# Shaping a minibinder against a lambda O-type protein domain

The binder covered a mixed surface: an exposed strand near the target's N-terminus, a helical patch of aromatic and aliphatic side chains, and an arginine-bearing loop. The target was a bacteriophage lambda replication protein O N-terminal domain-containing protein from Alteromonadaceae.

Target sequence: MAKPQPFAGIPNRVIDHPDFNKLSGNEIRLLLWFAYQYKGKNNGKLCAVWSQVKHRGFKSQTTLSNAIKGLRQKGFIELAKGNALTQSGRTPNYYAVTWEKVDEIRGFEMDLKPTRTALRTFIDVIDNPKP

Starting 70-residue minibinder: SEDEEIERELREAADVARKELKENYFPNATLELIDSFIATLDGEENYIVGFLARDGDSRTLLVRRTPRDS

Predicted structure:
Amino acid sequence: MAKPQPFAGIPNRVIDHPDFNKLSGNEIRLLLWFAYQYKGKNNGKLCAVWSQVKHRGFKSQTTLSNAIKGLRQKGFIELAKGNALTQSGRTPNYYAVTWEKVDEIRGFEMDLKPTRTALRTFIDVIDNPKP
Amino acid sequence: SEDEEIERELREAADVARKELKENYFPNATLELIDSFIATLDGEENYIVGFLARDGDSRTLLVRRTPRDS
């Protein structure tokens, strides 16, 4: 009967990876937001919509969009399900963080298939032995 | 100003979070504040506070959420 911890963590293999040093301030802020949303069983259903962060976290929708693009390009998040128009309105894009496995989520179908292991190991010395 | 008040609120939220994390979870680590901001979750504003926790050569990036009381 363990209670949830009042914090989320990003593993040191991610923080120590050279690509982490390439992140802008806005990209780090967004990474923290995704890391907090991840609760152990919802990887693939994370989102970053303007209404959640406007006026306090990000200065414009373009700034948020660029931060999302940057995290994707640098390999920290992956698109799990594209936005769609529904009877209830338009859904957001949904993402997975790459340092965790993609979860199978009851009642939520995504384009990205669930995995047994993380999408990215962040151990590039063997996979990419450049300086 | 409103921006100055928010900055004060974020510093206070960060100080509370640092104390709680250090005392209850990471007593041997230093906790360096990396970022703090406000985000809305389930219709409620929250402070989001990120720390780099260092214990010797070990590092962990921690994120804590605290409801905003305003």

All structures and outcomes here were computed rather than measured, with each change judged from a modelled interface. Each trial altered the parent sequence, meaning the best design so far. Residues belong to the binder unless marked as the target's.

## Trial 1

Phe26 to Gly, Ser36 to Tyr and Ile48 to Val gave a far poorer predicted binder. Phe26 had rested on target Phe7, Ile48 on target Trp33, and the Ser36 backbone had hydrogen-bonded to target Arg29. The variant could not be placed reliably, leaving the cause unresolved.

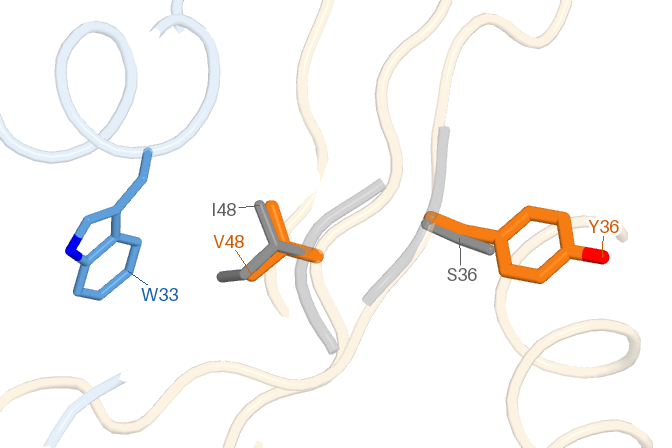
Ile48 to Val and Ser36 to Tyr, overlaid on the parent's pose near target Trp33, with old side chains gray, new ones orange and target residues blue. These views use one predicted model apiece and draw its polar contacts as dashes; only those that persist from model to model count as bonds in the text.

## Trial 2

Arg59 to Thr, Val63 to Ala and Arg64 to Met were predicted to weaken binding. Position 59 lost its salt bridge to target Asp16, and Ala63 no longer reached target Tyr36. Met64 touched target Pro4 and Pro6 but gave up a hydrogen bond to the latter's backbone. Any of these losses could have mattered.

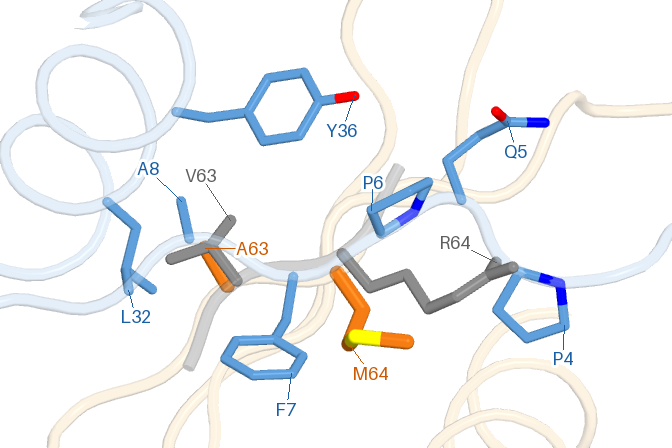
Val63 to Ala and Arg64 to Met, with target Pro4, Pro6, Leu32 and Tyr36.

## Trial 3

For Leu21 to Tyr, Leu62 to Ile and Arg65 to Pro, the predicted effect was negative. Positions 21 and 62 stayed against target Phe7, and Tyr21 added a hydrogen bond to the target's Gln5 backbone. Pro65 still touched target Tyr36, without the hydrogen bond. Proline lacks a backbone NH and may have strained the strand.

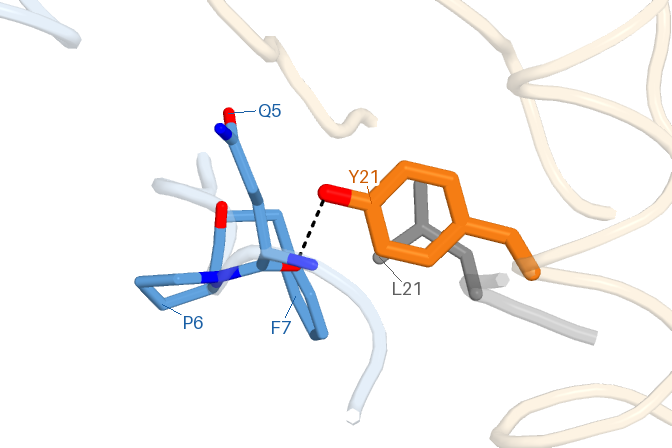
Leu21 to Tyr beside target Gln5, Pro6 and Phe7.

## Trial 4

Glu2 to Leu, Phe37 to Val and Thr60 to Asp were computed to be highly unfavorable. No dependable binding arrangement emerged. Leucine could not reproduce Glu2's salt bridge to target Arg56, and valine offered less surface than the ring that had covered target Arg29 and Gly57, so both are suspects.

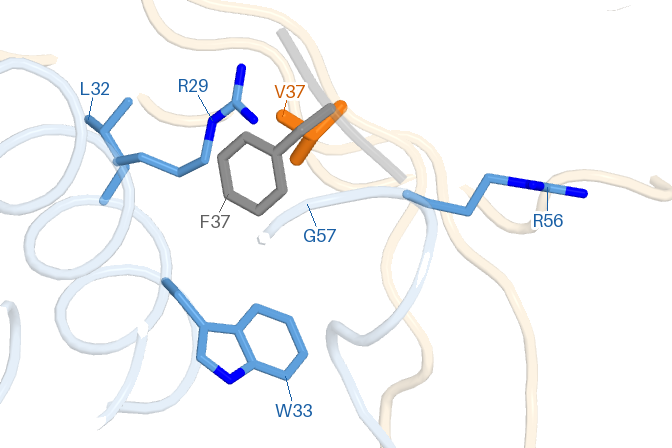
Phe37 to Val, overlaid on the parent's pose among target Arg29, Trp33 and Gly57.

## Trial 5

Ser36 to Pro, Arg64 to Met and Arg65 to Ile were expected to reduce affinity sharply. The original residues had hydrogen-bonded to target Arg29, Pro6 and Tyr36, respectively. Proline may have distorted the first strand, but the modelled complex was too uncertain to tell.

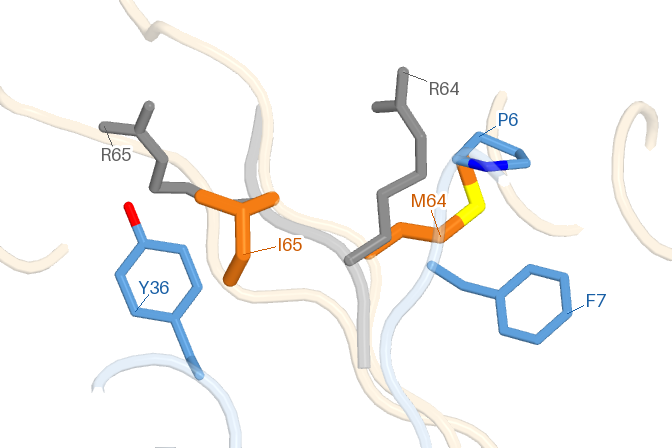
Arg64 to Met and Arg65 to Ile, with target Pro6, Phe7 and Tyr36.

## Trial 6

Arg65 to Ala produced a better predicted binder, which became the parent sequence. Alanine remained against target Tyr36 while losing the hydrogen bond, so that bond appeared dispensable. The contacts did not explain the gain, although holding a long, flexible arginine in place can be costly.

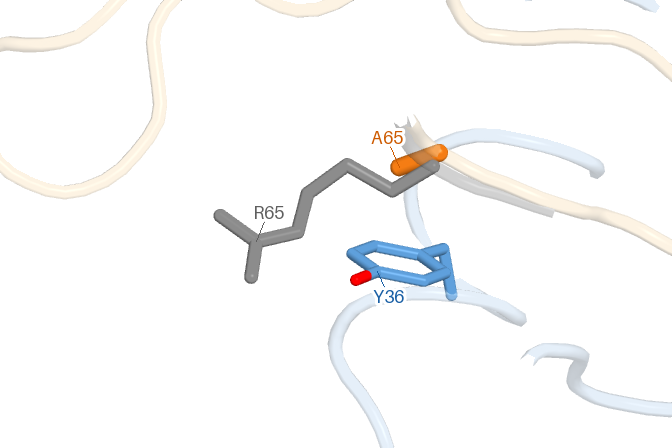
Arg65 to Ala beside target Tyr36.

## Trial 7

Thr40 to Val, Leu41 to Ile and Arg64 to Gln were predicted to strengthen binding and were carried forward. Val40 kept its backbone pairing with target Gln52 and added a hydrogen bond there. Ile41 reached target Tyr36 as well as Trp33, while Gln64 retained the hydrogen bond to target Pro6. Valine and isoleucine both suit strands, which may have helped, but no substitution was tested alone.

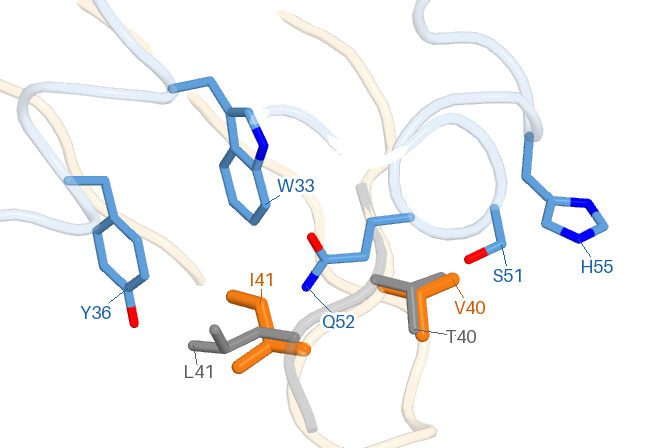
Thr40 to Val and Leu41 to Ile, with target Trp33, Tyr36 and Gln52.

## Trial 8

Ile6 to Trp, Arg59 to Lys and Thr60 to Ile were computed to be favorable and joined the parent sequence. Trp6 stayed against target Arg56. Lys59 preserved the salt bridge to target Asp16 while shifting from target Ile15 to Asn12, and Ile60 settled onto target Gly9, whereas threonine had only grazed the surface. Ile38 also gained a backbone hydrogen bond with target Arg56. The credit could not be divided.

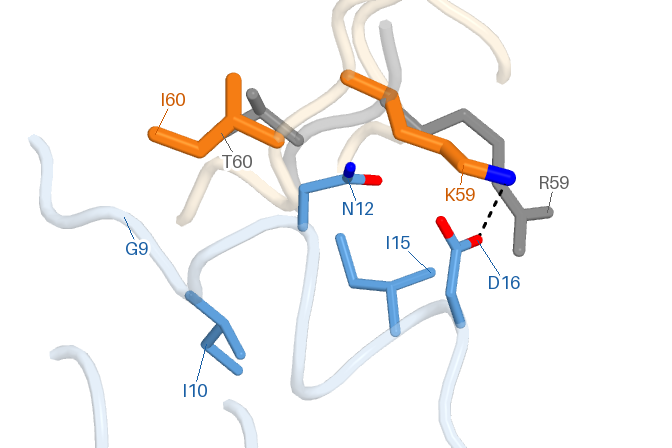
Arg59 to Lys and Thr60 to Ile, with target Gly9, Asn12 and Asp16.

## Trial 9

The predicted effect of Ala65 to Trp, Pro67 to Asn and Ser70 to Tyr was strongly negative. Trp65 reached target Phe7 and Tyr36, but Val63 lost that tyrosine, suggesting that the bulky ring crowded its neighbor. Asn67 dropped proline's contact with target Gln5, and position 70 made no lasting contact in either form.

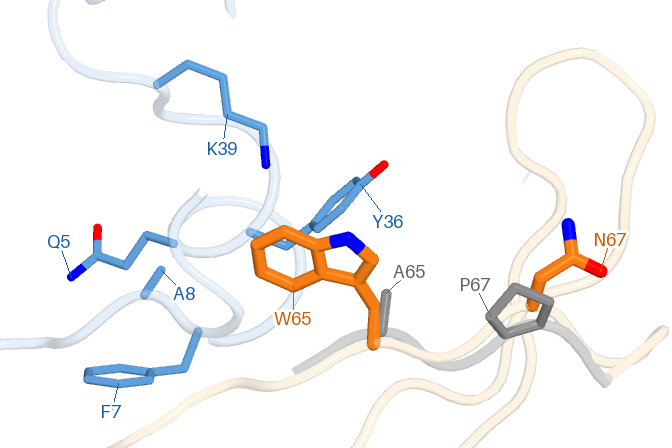
Ala65 to Trp and Pro67 to Asn, with target Gln5, Phe7 and Tyr36.

## Trial 10

Ile38 to Tyr was expected to reduce affinity. Tyrosine lay against target His55 instead of Arg56, and the backbone bond to that arginine disappeared. Phe37 also lost target Gly57, and Val40 a hydrogen bond to target Gln52, so the larger side chain probably unsettled this stretch of strand.

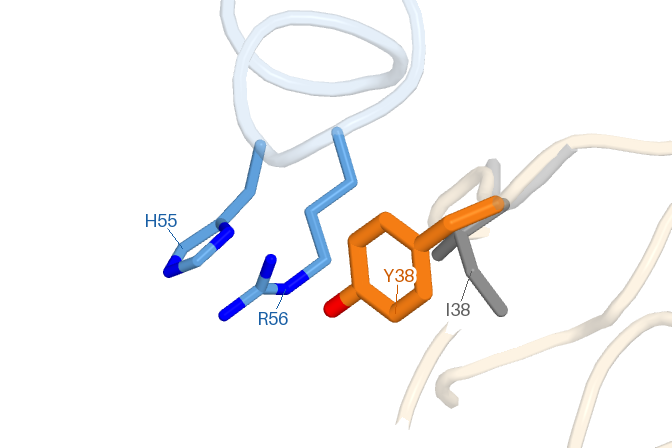
Ile38 to Tyr beside target His55 and Arg56.

## Trial 11

Ile34 to Glu, Leu52 to Phe and Val63 to Asn made a much poorer predicted binder, with no trustworthy placement. Ile34 had grazed target Ile28, and Leu52 had touched target Ile15. Val63 had nestled against target Leu32 and Tyr36, where burying a polar amide was one plausible penalty.

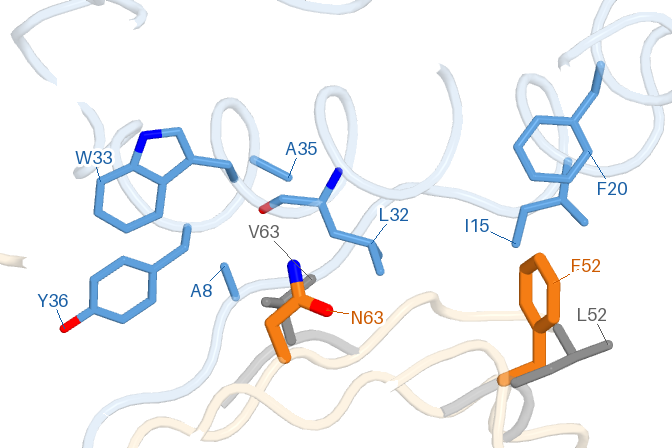
Val63 to Asn and Leu52 to Phe, overlaid on the parent's pose near target Ile15, Leu32 and Tyr36.

## Trial 12

Trp6 to Ile, Leu21 to Ala and Val40 to Thr were computed to be unfavorable. Each position kept its partner (target Arg56, Phe7 and Gln52, respectively). However, Phe26 lost target Phe7, and Phe37 lost target Leu32 and Trp33, hinting at looser packing elsewhere.

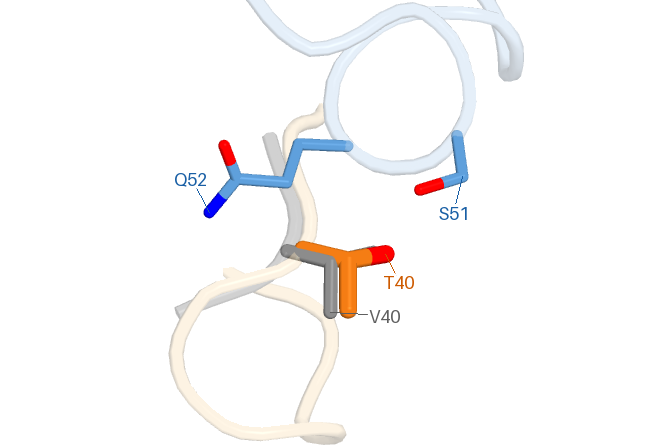
Val40 to Thr beside target Ser51 and Gln52.

## Trial 13

Ile38 to Leu, Ala39 to Val and Val63 to Met were predicted to weaken binding. Val39 stayed on target Trp33, and Met63 extended to target Ile10 and Ala35. Leu38, like tyrosine earlier, traded target Arg56 for His55, which may have outweighed the added packing.

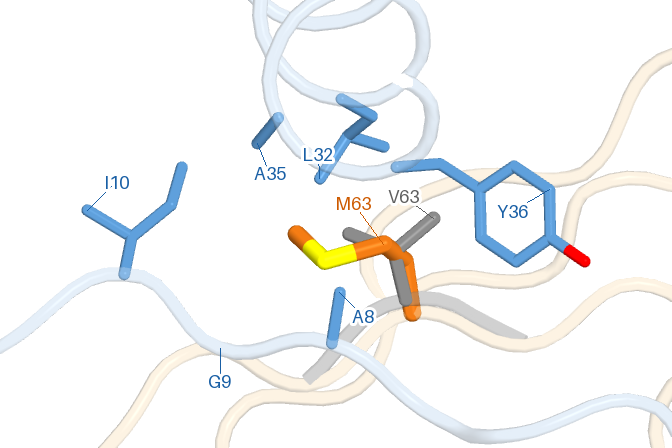
Val63 to Met among target Ile10, Leu32, Ala35 and Tyr36.

## Trial 14

With Trp6 to Ile, Leu62 to Val and Val63 to Ile, the predicted effect was about neutral, and the parent sequence was retained. Ile6 and Val62 kept target Arg56 and Phe7, respectively, while Ile63 touched more of the target's strand. Ile38 lost its backbone bond to target Arg56, so neither that bond nor Trp6 seemed essential in this combination.

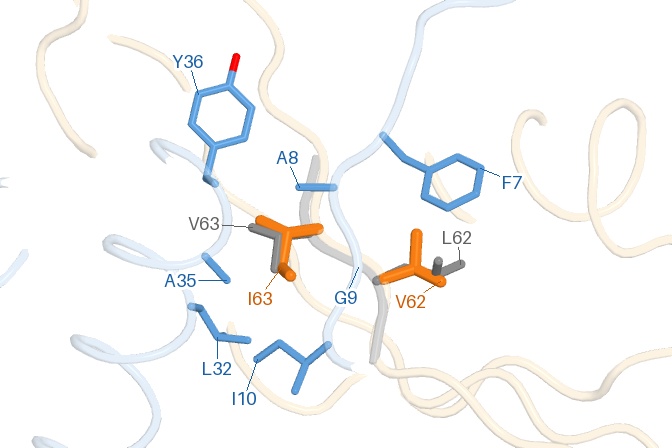
Val63 to Ile and Leu62 to Val, with target Phe7, Ile10, Leu32 and Tyr36.

## Trial 15

Asp35 to Gln was expected to reduce affinity greatly. Glutamine hydrogen-bonded to target Arg29 and the target's Gly25 backbone, but the salt bridge to that arginine was gone, as was its bond to Ser36. Neutral hydrogen bonds apparently could not replace the charge pair.

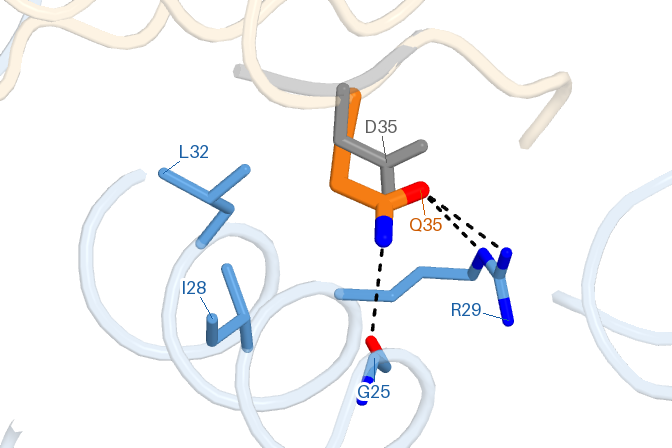
Asp35 to Gln, with target Gly25, Arg29 and Leu32.

## Trial 16

Asp35 to Ala, Ile48 to Val and Leu62 to Arg were computed to be very unfavorable, and no convincing complex formed. Removing the acid facing target Arg29 was a likely cause, given the previous trial. The smaller side chain by target Trp33 and the new charge by target Phe7 may have contributed.

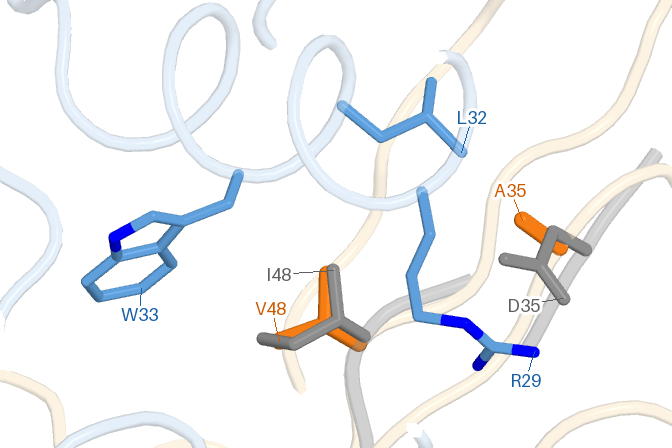
Asp35 to Ala and Ile48 to Val, with target Arg29, Leu32 and Trp33.

## Trial 17

Val40 to Glu, Leu61 to Arg and Val63 to Ile yielded a far poorer predicted binder whose position remained uncertain. Leu61 had filled a hydrophobic site formed by target Ile10, Ile15, Phe20 and Leu32, probably a poor home for arginine. Glu40 put another charge beside target Gln52, whereas Ile63 had appeared tolerable earlier.

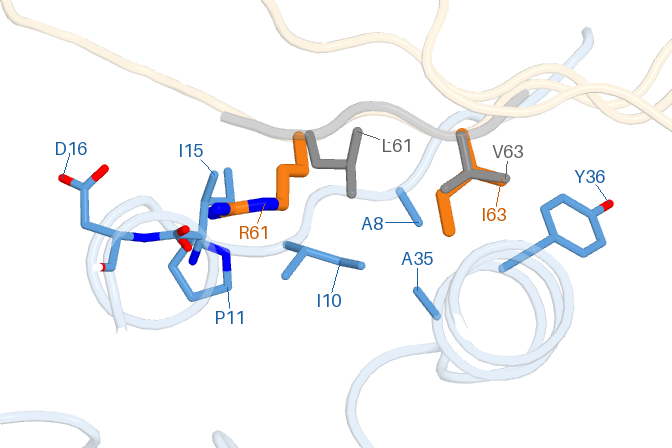
Leu61 to Arg and Val63 to Ile, overlaid on the parent's pose near target Ile10, Ile15 and Tyr36.

## What this target wants

The best design came from trial 8 and was a far better predicted binder than the start. It carried Trp6, Val40, Ile41, Lys59, Ile60, Gln64 and Ala65.

Final sequence: SEDEEWERELREAADVARKELKENYFPNATLELIDSFIAVIDGEENYIVGFLARDGDSKILLVQATPRDS

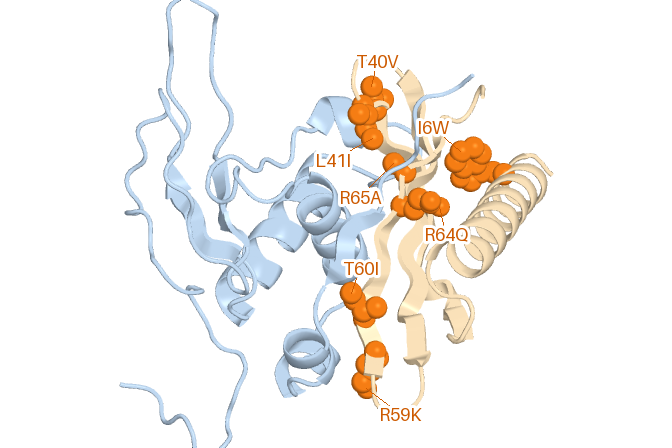
The final complex, with the target pale blue, the binder pale orange and substituted side chains as orange spheres.

The predictions favored an interface carried by two binder strands. On one, Leu61 and Val63 paired through their backbones with target Ile10 and Ala8 while burying nonpolar side chains. A positive residue at 59 met target Asp16, and a small alanine at 65 suited target Tyr36. Nearby, Leu21, Tyr25, Phe26 and Leu62 surrounded target Phe7.

On the other strand, the predictions favored aspartate at 35 facing target Arg29 and isoleucine at 38 against target Arg56, both supported by single substitutions. Hydrophobic residues at 37, 39 and 41 covered target Trp33, and Val40 paired with target Gln52.

The clearest things to avoid were neutralizing Asp35 and putting tyrosine at 38. Combined substitutions also argued, less directly, against polar or charged residues at 61 and 63, proline at 36 or 65, and a bulky ring at 65.